Mutating a nanobody against a MarR family regulator

The target is a MarR family EPS-associated transcriptional regulator from Betaproteobacteria.

Target sequence: MTPEEQASFRLLRAVQQHPEYSQRELAQAVGLSLGRTNYVLRALIEKGWVKIDRFMQSTEKVNKTAYILTPTGLHHRLMLTRNYINRKKQEYAALESELAVLLAEEGEGARSKPVTGFGGPTQQ

Starting nanobody, numbered sequentially along the chain: QVQLVESGGGLVQAGGSLRLSCAASRSLSSDYDMGWYRQAPGKQRELVADITYAGTGDYADSVKGRFTIARDNAKNTAYLQMNSLKPEDTAVYYCNALNSRNFFDQLWGQGTQVTVSS

Backbone model:
């Protein structure tokens, strides 16, 4: 999963969860700069995965922007969710392996020094 | 109408340094973040670095540790210090100002060429 795909996944998820968020609020939610968020949003809009809905709030006479996940975007967000889960499973497995190595190294330092030809039971 | 004008581009040997400047023709409000993009021939334009009005910078992974973005709000100017330049950094560099309150409000410079010879 490339860094760009990770940013797209986080942003699509944030757009789905917070349709009321401004561009800066989205940036804060996903841990990206405003410029990086705009860059990714522009790419997602260009792909047709996100659309911008712009309307005037009558009580304030202020333009309001909403970022809306399209059906195509939802499909790709779900695909990216699966990829994200798989990557996290791989990272977890790698962490478990690293821990096992480190624990083995710690136990090696605790063994009796002259015992190198094993068969020996684990006294413990 | 606010215009952004880049300067400081040129030809440099690999391993060398350049400092780009981007001056805004008028004061920008605190709603604007400033940034640098680049585009090499045949490639898409990519974000290199950007900086908030408060001075918080962010970088593309490809330039982290080599490039530094800075901003002088009193002079309406952003700077990109580029060190340890590589041939892969060869591109037209564009200054950008992006209004955080309006997705469609952004400003672009005309670009400055940076060429890194091997």
């Amino acid at each position: 999963m490339t860094p760009e795909e990770q940013a797209s996944f986080r942003l699509l998820r944030a757009v789905q969860q917070h349709p009321e968020y401004s561009q800066r609020e989205l940036a804060q939610a996903v841990g990206l700069s405003l410029g990086r968020t705009n860059y990714v949003l522009r790419a997602l809009i260009e792909k047709g995965w996100v659309k911008i809905d712009r309307f005037m709030q009558s009580t304030e006479k202020v333009n309001k922007t909403a970022y809306i996940l399209t059906p195509t975007g939802l499909h790709h967000r779900l695909m990216l969710t699966r990829n994200y889960i798989n990557r996290k499973k791989q990272e977890y497995a790698a962490l478990e392996s690293e821990l096992a190595v480190l624990l083995a190294e710690e136990g090696e330092g605790a063994r009796s020094k002259p015992v190198t030809g094993f068969g020996g039971p684990t006294q413990q | 109408q606010v215009q952004l004008v880049e300067s400081g581009g040129g030809l440099v040997q690999a391993g060398g340094s350049l400092r780009l400047s981007c001056a805004a023709s008028r004061s920008l409000s605190s709603d604007y973040d400033m940034g640098w993009y680049r585009q090499a021939p045949g490639k898409q334009r990519e974000l290199v670095a950007d900086i908030t009005y408060a001075g918080t910078g962010d970088y593309a992974d490809s330039v982290k540790g080599r490039f530094t973005i800075a901003r002088d709000n009193a002079k309406n100017t952003a700077y990109l210090q580029m060190n340890s330049l590589k041939p892969e950094d060869t591109a037209v560099y564009y200054c950008n100002a992006l209004n955080s309150r309006n997705f469609f409000d952004q400003l672009w410079g005309q670009g400055t060429q940076v060429t890194v010879s091997s």

Every structure and outcome here is a model's prediction, not a laboratory measurement.

The first variant is Asp33Pro in the binder's CDR1, where the aspartate forms a salt bridge with target Arg24 and rests against target Leu34. The modelled interface improves, and this becomes the running best. Proline keeps the Leu34 contact but gives up the salt bridge. Elsewhere, binder Leu47 shifts from target Gly35 to Tyr39, binder Phe103 reaches target Gln23, and hydrogen bonds to target Gly35 and Arg36 disappear. These exchanges do not clearly explain the gain.

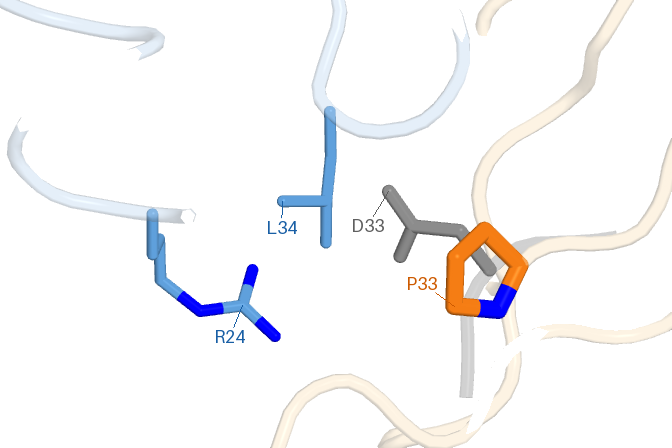
Asp33Pro beside target Arg24 and Leu34, with the old side chain gray, the new one orange and target residues blue. Only one of the repeated predictions is pictured each time, with dashes for its possible hydrogen bonds; the text counts only contacts that most of the models share.

Ser30Arg/Phe103His pairs a CDR1 serine that has no consistent partner with a CDR3 ring lying against target Gln23, Leu41, Arg42, Ile45, Ile52 and Tyr67. The calculation strongly disfavors it and finds no reliable binding position. A smaller, more polar ring may suit this largely hydrophobic patch poorly in the present loop, though neither mutation is tested alone.

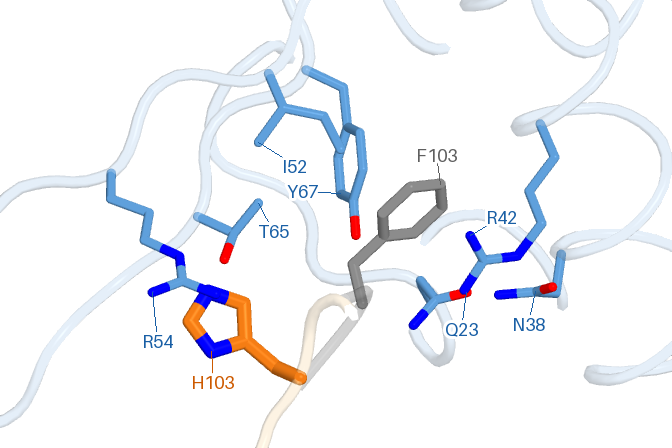
Phe103His overlaid on the earlier pose, near target Arg42, Ile52 and Tyr67.

Asn99His/Phe103His combines the same ring change with a mutation at binder Asn99, which only grazes target Gln23. This is a far poorer predicted binder, and its placement is uncertain. The shared mutation suggests that histidine cannot simply replace Phe103 with its current neighbors.

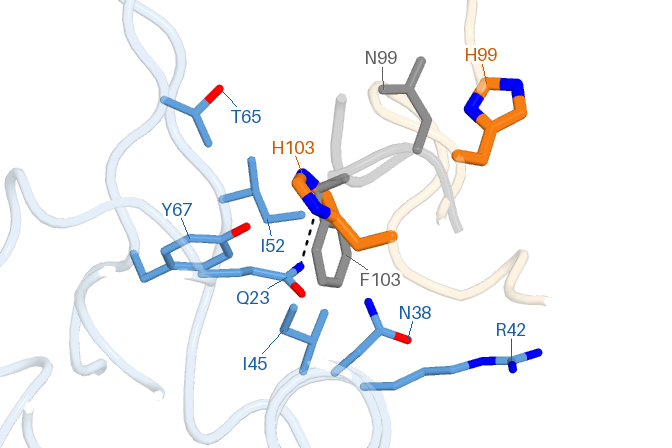
Phe103His and Asn99His with target Gln23, Arg42, Ile52 and Tyr67.

Asp50Ala/Leu98Ser/Phe103Ile/Phe104Tyr alters that ring and other contact points. Binder Asp50 in CDR2 hydrogen-bonds to target Ser33 and touches Gly35, binder Leu98 meets target Asn38, and binder Phe104 covers target Ile52 and Arg54. The modelled interface deteriorates sharply, leaving no dependable pose. Losing a hydrogen-bond acceptor and hydrophobic bulk together is a plausible cause.

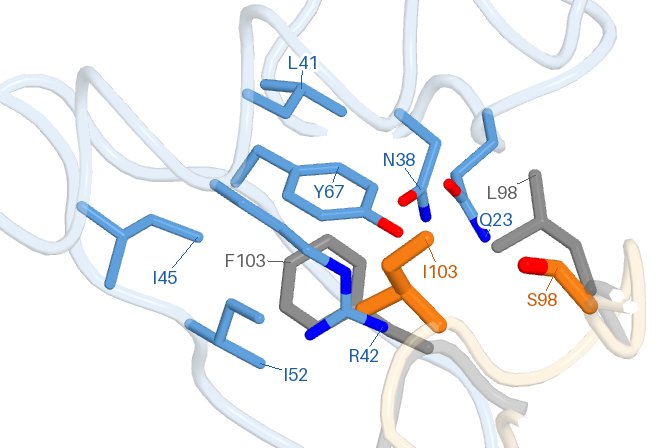
Phe103Ile and Leu98Ser overlaid on the earlier pose, near target Asn38, Arg42 and Ile52.

Phe104Leu/Gln106Leu replaces the ring over target Ile52 and Arg54, plus a glutamine that brushes target Asn38 and Arg42. The pair is predicted to be very harmful, and the model cannot place the binder with confidence. Leucine may cover the target strand less well than a flat ring, although Gln106Leu could contribute.

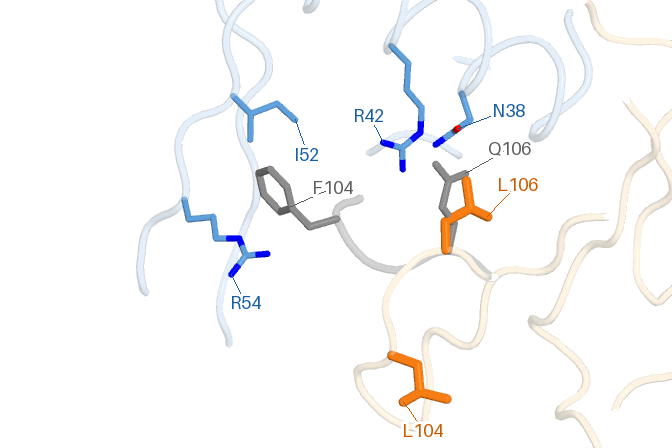
Phe104Leu and Gln106Leu overlaid on the earlier pose, near target Asn38, Arg42, Ile52 and Arg54.

Next comes Asp31Thr/Asp50Asn/Phe103Ser/Phe104Trp. The aspartates respectively skim target Arg24 and bond to target Ser33, while both phenylalanines contact target Ile52. The variant is heavily disfavored by the calculation, with no trustworthy pose. Serine probably leaves the hydrophobic patch uncovered, but the lost charges or bulkier tryptophan may also matter.

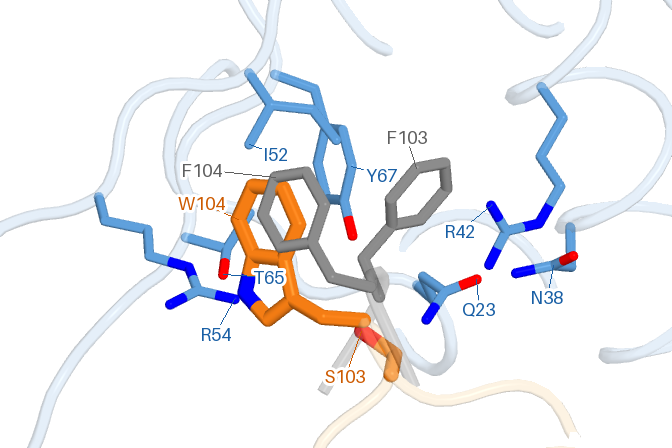
Phe103Ser and Phe104Trp overlaid on the earlier pose, near target Arg42, Ile52, Arg54 and Tyr67.

Pro33Tyr/Asp50Asn/Asp58Arg/Phe104Leu changes the proline on target Leu34, both CDR2 aspartates beside target Ser33, and the ring on target Ile52 and Arg54. Predicted binding is much poorer, and no convincing complex emerges. Blame cannot be assigned, though mutations at binder positions 50 and 104 again accompany a large loss.

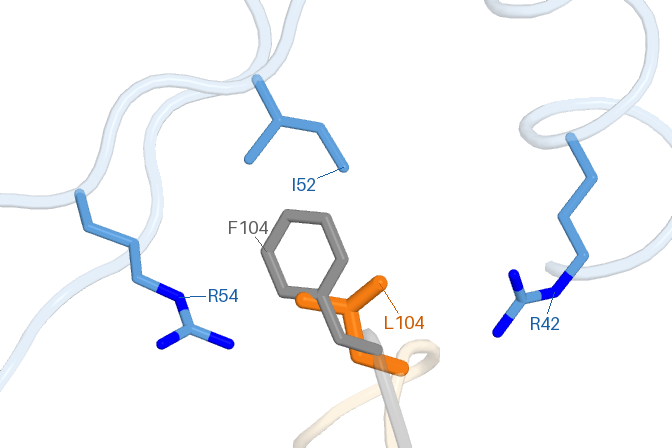
Phe104Leu overlaid on the earlier pose, near target Arg42, Ile52 and Arg54.

Pro33Asp/Ser100Gly/Arg101Lys/Phe103His restores the aspartate beside target Leu34 and revises CDR3. There, Ser100 hydrogen-bonds to target Arg24, binder Arg101 has no lasting contact, and Phe103 occupies the hydrophobic patch. The calculation favors this variant, making it the running best.

Binder Asp33 regains its salt bridge with target Arg24, and binder Asp50 again bonds to the backbone of target Gly35. The binder's backbone now hydrogen-bonds from Asp31 to target Arg24, from Gly100 to target Ser22 and Arg24, and from Lys101 and His103 to target Thr65. His103 also lies against target Arg42, Ile52, Thr65 and Tyr67, forming a hydrogen bond with that tyrosine. Glycine's flexibility may let the loop settle where histidine is useful, which would reconcile this with the earlier His103 variants, but the credit belongs to the combination.

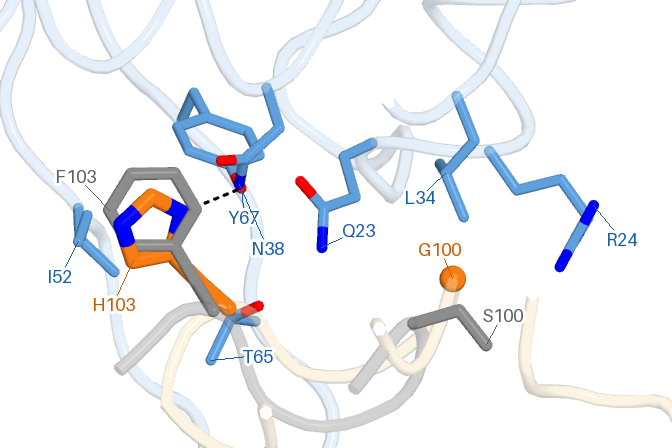
Phe103His and Ser100Gly with target Arg24, Ile52, Thr65 and Tyr67.

Ser30Arg/Asn99His/Gly100Ala/His103Phe changes the newly installed glycine and histidine, a serine now grazing target Arg24, and an asparagine whose backbone bonds to target Gln23. The modelled interface deteriorates. Binder Ala100 makes backbone bonds with target Gln23 and Arg24, and Phe103 reaches target Ile45 but cannot hydrogen-bond to Tyr67. Binder Asp31 loses target Arg24, and binder Phe104 loses target Thr65. These losses may outweigh the added packing.

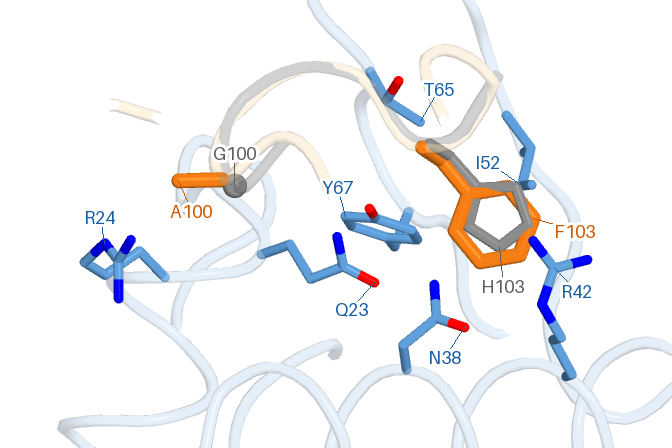
His103Phe and Gly100Ala with target Gln23, Arg24, Thr65 and Tyr67.

Asp58Ala/Asn99His trims a side chain resting on target Ser33 and replaces the asparagine bonded to target Gln23. The result is a better predicted binder, carried forward as the running best. Ala58 scarcely reaches Ser33, His99 retains the backbone bond, and binder Gly100 loses its bond to target Ser22. No new contact explains the gain, and either mutation could be responsible.

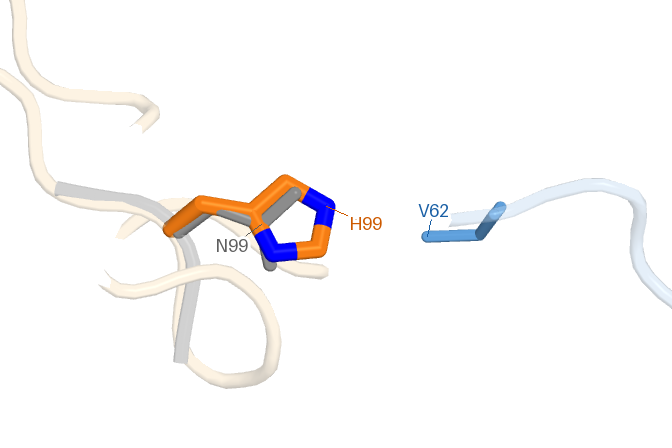
Asn99His with target Val62.

Gly100Ser/His103Phe restores the starting residues at positions that bond to target Arg24 and Tyr67, respectively. The calculation strongly disfavors the pair. Ser100 makes backbone bonds with target Gln23 and Arg24 and touches Leu34, while Phe103 adds target Ile45. Yet the Tyr67 hydrogen bond vanishes again, as do the contacts of binder Asp31 with target Arg24 and binder Phe104 with target Thr65. The repetition suggests that Gly100, His103 or both help seat the surrounding residues.

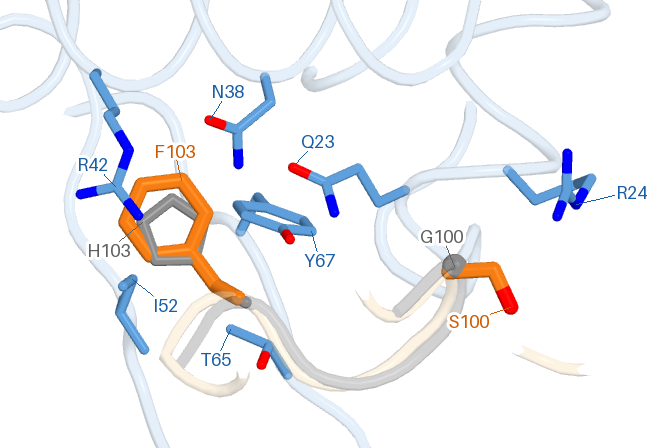
His103Phe and Gly100Ser with target Gln23, Arg24, Thr65 and Tyr67.

Leu98Tyr/Phe104Tyr replaces the leucine against target Leu34 and Asn38 and the phenylalanine against target Ile52, Arg54 and Thr65. The modelled interface deteriorates greatly, and the binder's position becomes unclear. One or both sites may lack room for a larger, hydroxyl-bearing side chain.

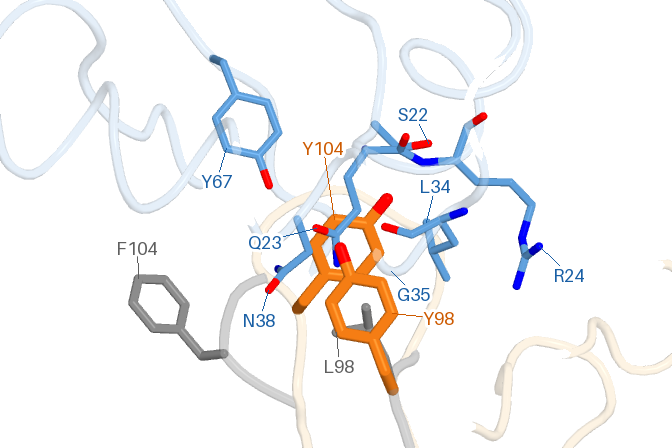
Leu98Tyr and Phe104Tyr overlaid on the earlier pose, near target Leu34, Asn38 and Tyr67.

Asp31Lys reverses the charge of a CDR1 residue whose backbone bonds to target Arg24. This mutation alone is predicted to be very harmful, yielding no reliable complex. Lysine could make the same backbone bond, so the likelier cause is electrostatic: a positive charge replaces a negative one near the arginine.

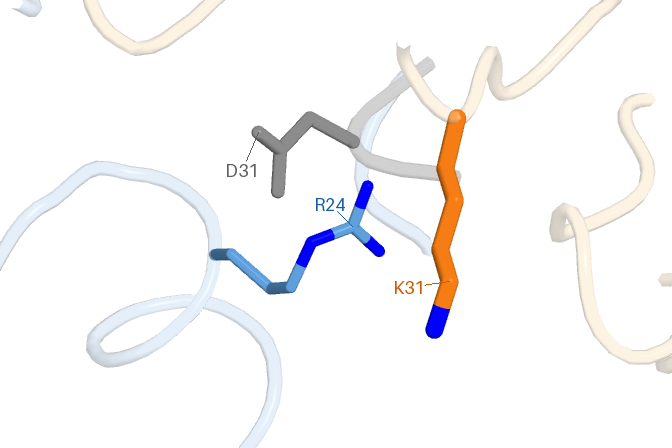
Asp31Lys overlaid on the earlier pose, near target Arg24.

In Ala58Asp/Leu98Pro/Asn102Ser/His103Ile, the outgoing alanine skims target Ser33, the leucine meets target Leu34 and Asn38, the asparagine touches target Asn63, and the histidine bonds to target Arg42, Thr65 and Tyr67. This is a much poorer predicted binder. Asp58 regains Ser33, but Pro98 keeps only Leu34, Ser102 leaves Asn63, and Ile103 contacts just target Leu41 and Arg42. Binder Lys101 and Phe104 also lose target Thr65, suggesting that CDR3 peels away from that strand.

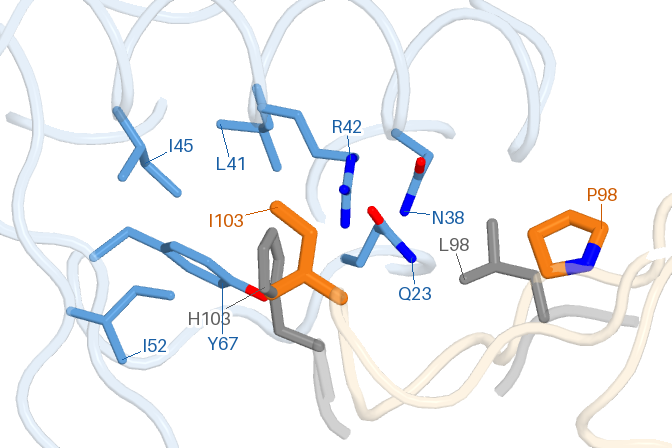
His103Ile and Leu98Pro with target Asn38, Leu41, Arg42 and Tyr67.

Asp50Thr replaces the CDR2 carboxylate that hydrogen-bonds to target Ser33 and the backbone of target Gly35. It is strongly disfavored by the calculation, which settles on no firm pose. Neutral, branched threonine probably cannot reproduce those bonds at the start of the target helix, consistent with the losses in variants carrying alanine or asparagine here.

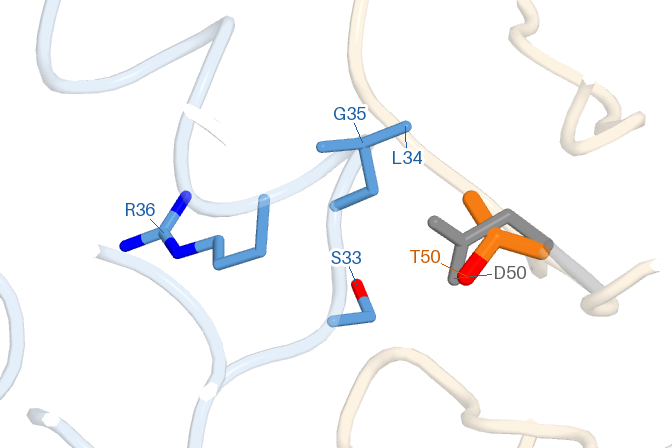
Asp50Thr overlaid on the earlier pose, near target Ser33, Leu34, Gly35 and Arg36.

The best design overall is Asp58Ala/Asn99His/Ser100Gly/Arg101Lys/Phe103His. It is a far better predicted binder than the start, with a confidently modelled interface.

Final sequence: QVQLVESGGGLVQAGGSLRLSCAASRSLSSDYDMGWYRQAPGKQRELVADITYAGTGAYADSVKGRFTIARDNAKNTAYLQMNSLKPEDTAVYYCNALHGKNHFDQLWGQGTQVTVSS

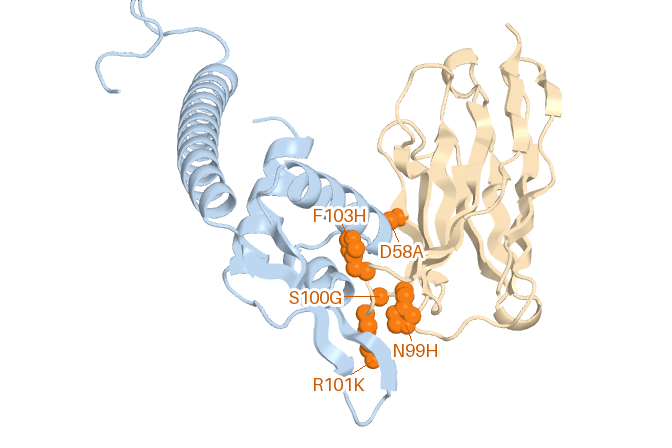
The final complex, with the target pale blue, the binder pale orange and side chains that differ from the start as orange spheres.

Against this target, the predictions favor aspartate at binder position 31, near target Arg24, and at position 50, facing target Ser33 and Gly35. Single mutations support both choices. Binder Asp33 adds a salt bridge to Arg24, although proline is favored there with the original CDR3. Leucines supply packing, with framework Leu47 on target Gly35 and Arg36 and binder Leu98 on target Leu34 and Asn38.

In CDR3, the predictions favor a loop whose backbone bonds to target Gln23, Arg24 and Thr65. The preferred set has a flexible Gly100, a Lys101 that pairs with target Glu60 in the final model, and a His103 that both packs and hydrogen-bonds to target Tyr67. Binder Phe104 covers target Ile52, Arg54 and Thr65, and binder Gln106 bonds to target Arg42. Ala58 and His99 are favored as a pair, for unclear reasons.

The clearest binder changes to avoid are lysine at 31 and threonine at 50. On evidence from combined mutations only, the predictions also discourage replacing Leu98 or Phe104, putting a nonaromatic residue at 103, and introducing His103 without its accompanying mutations.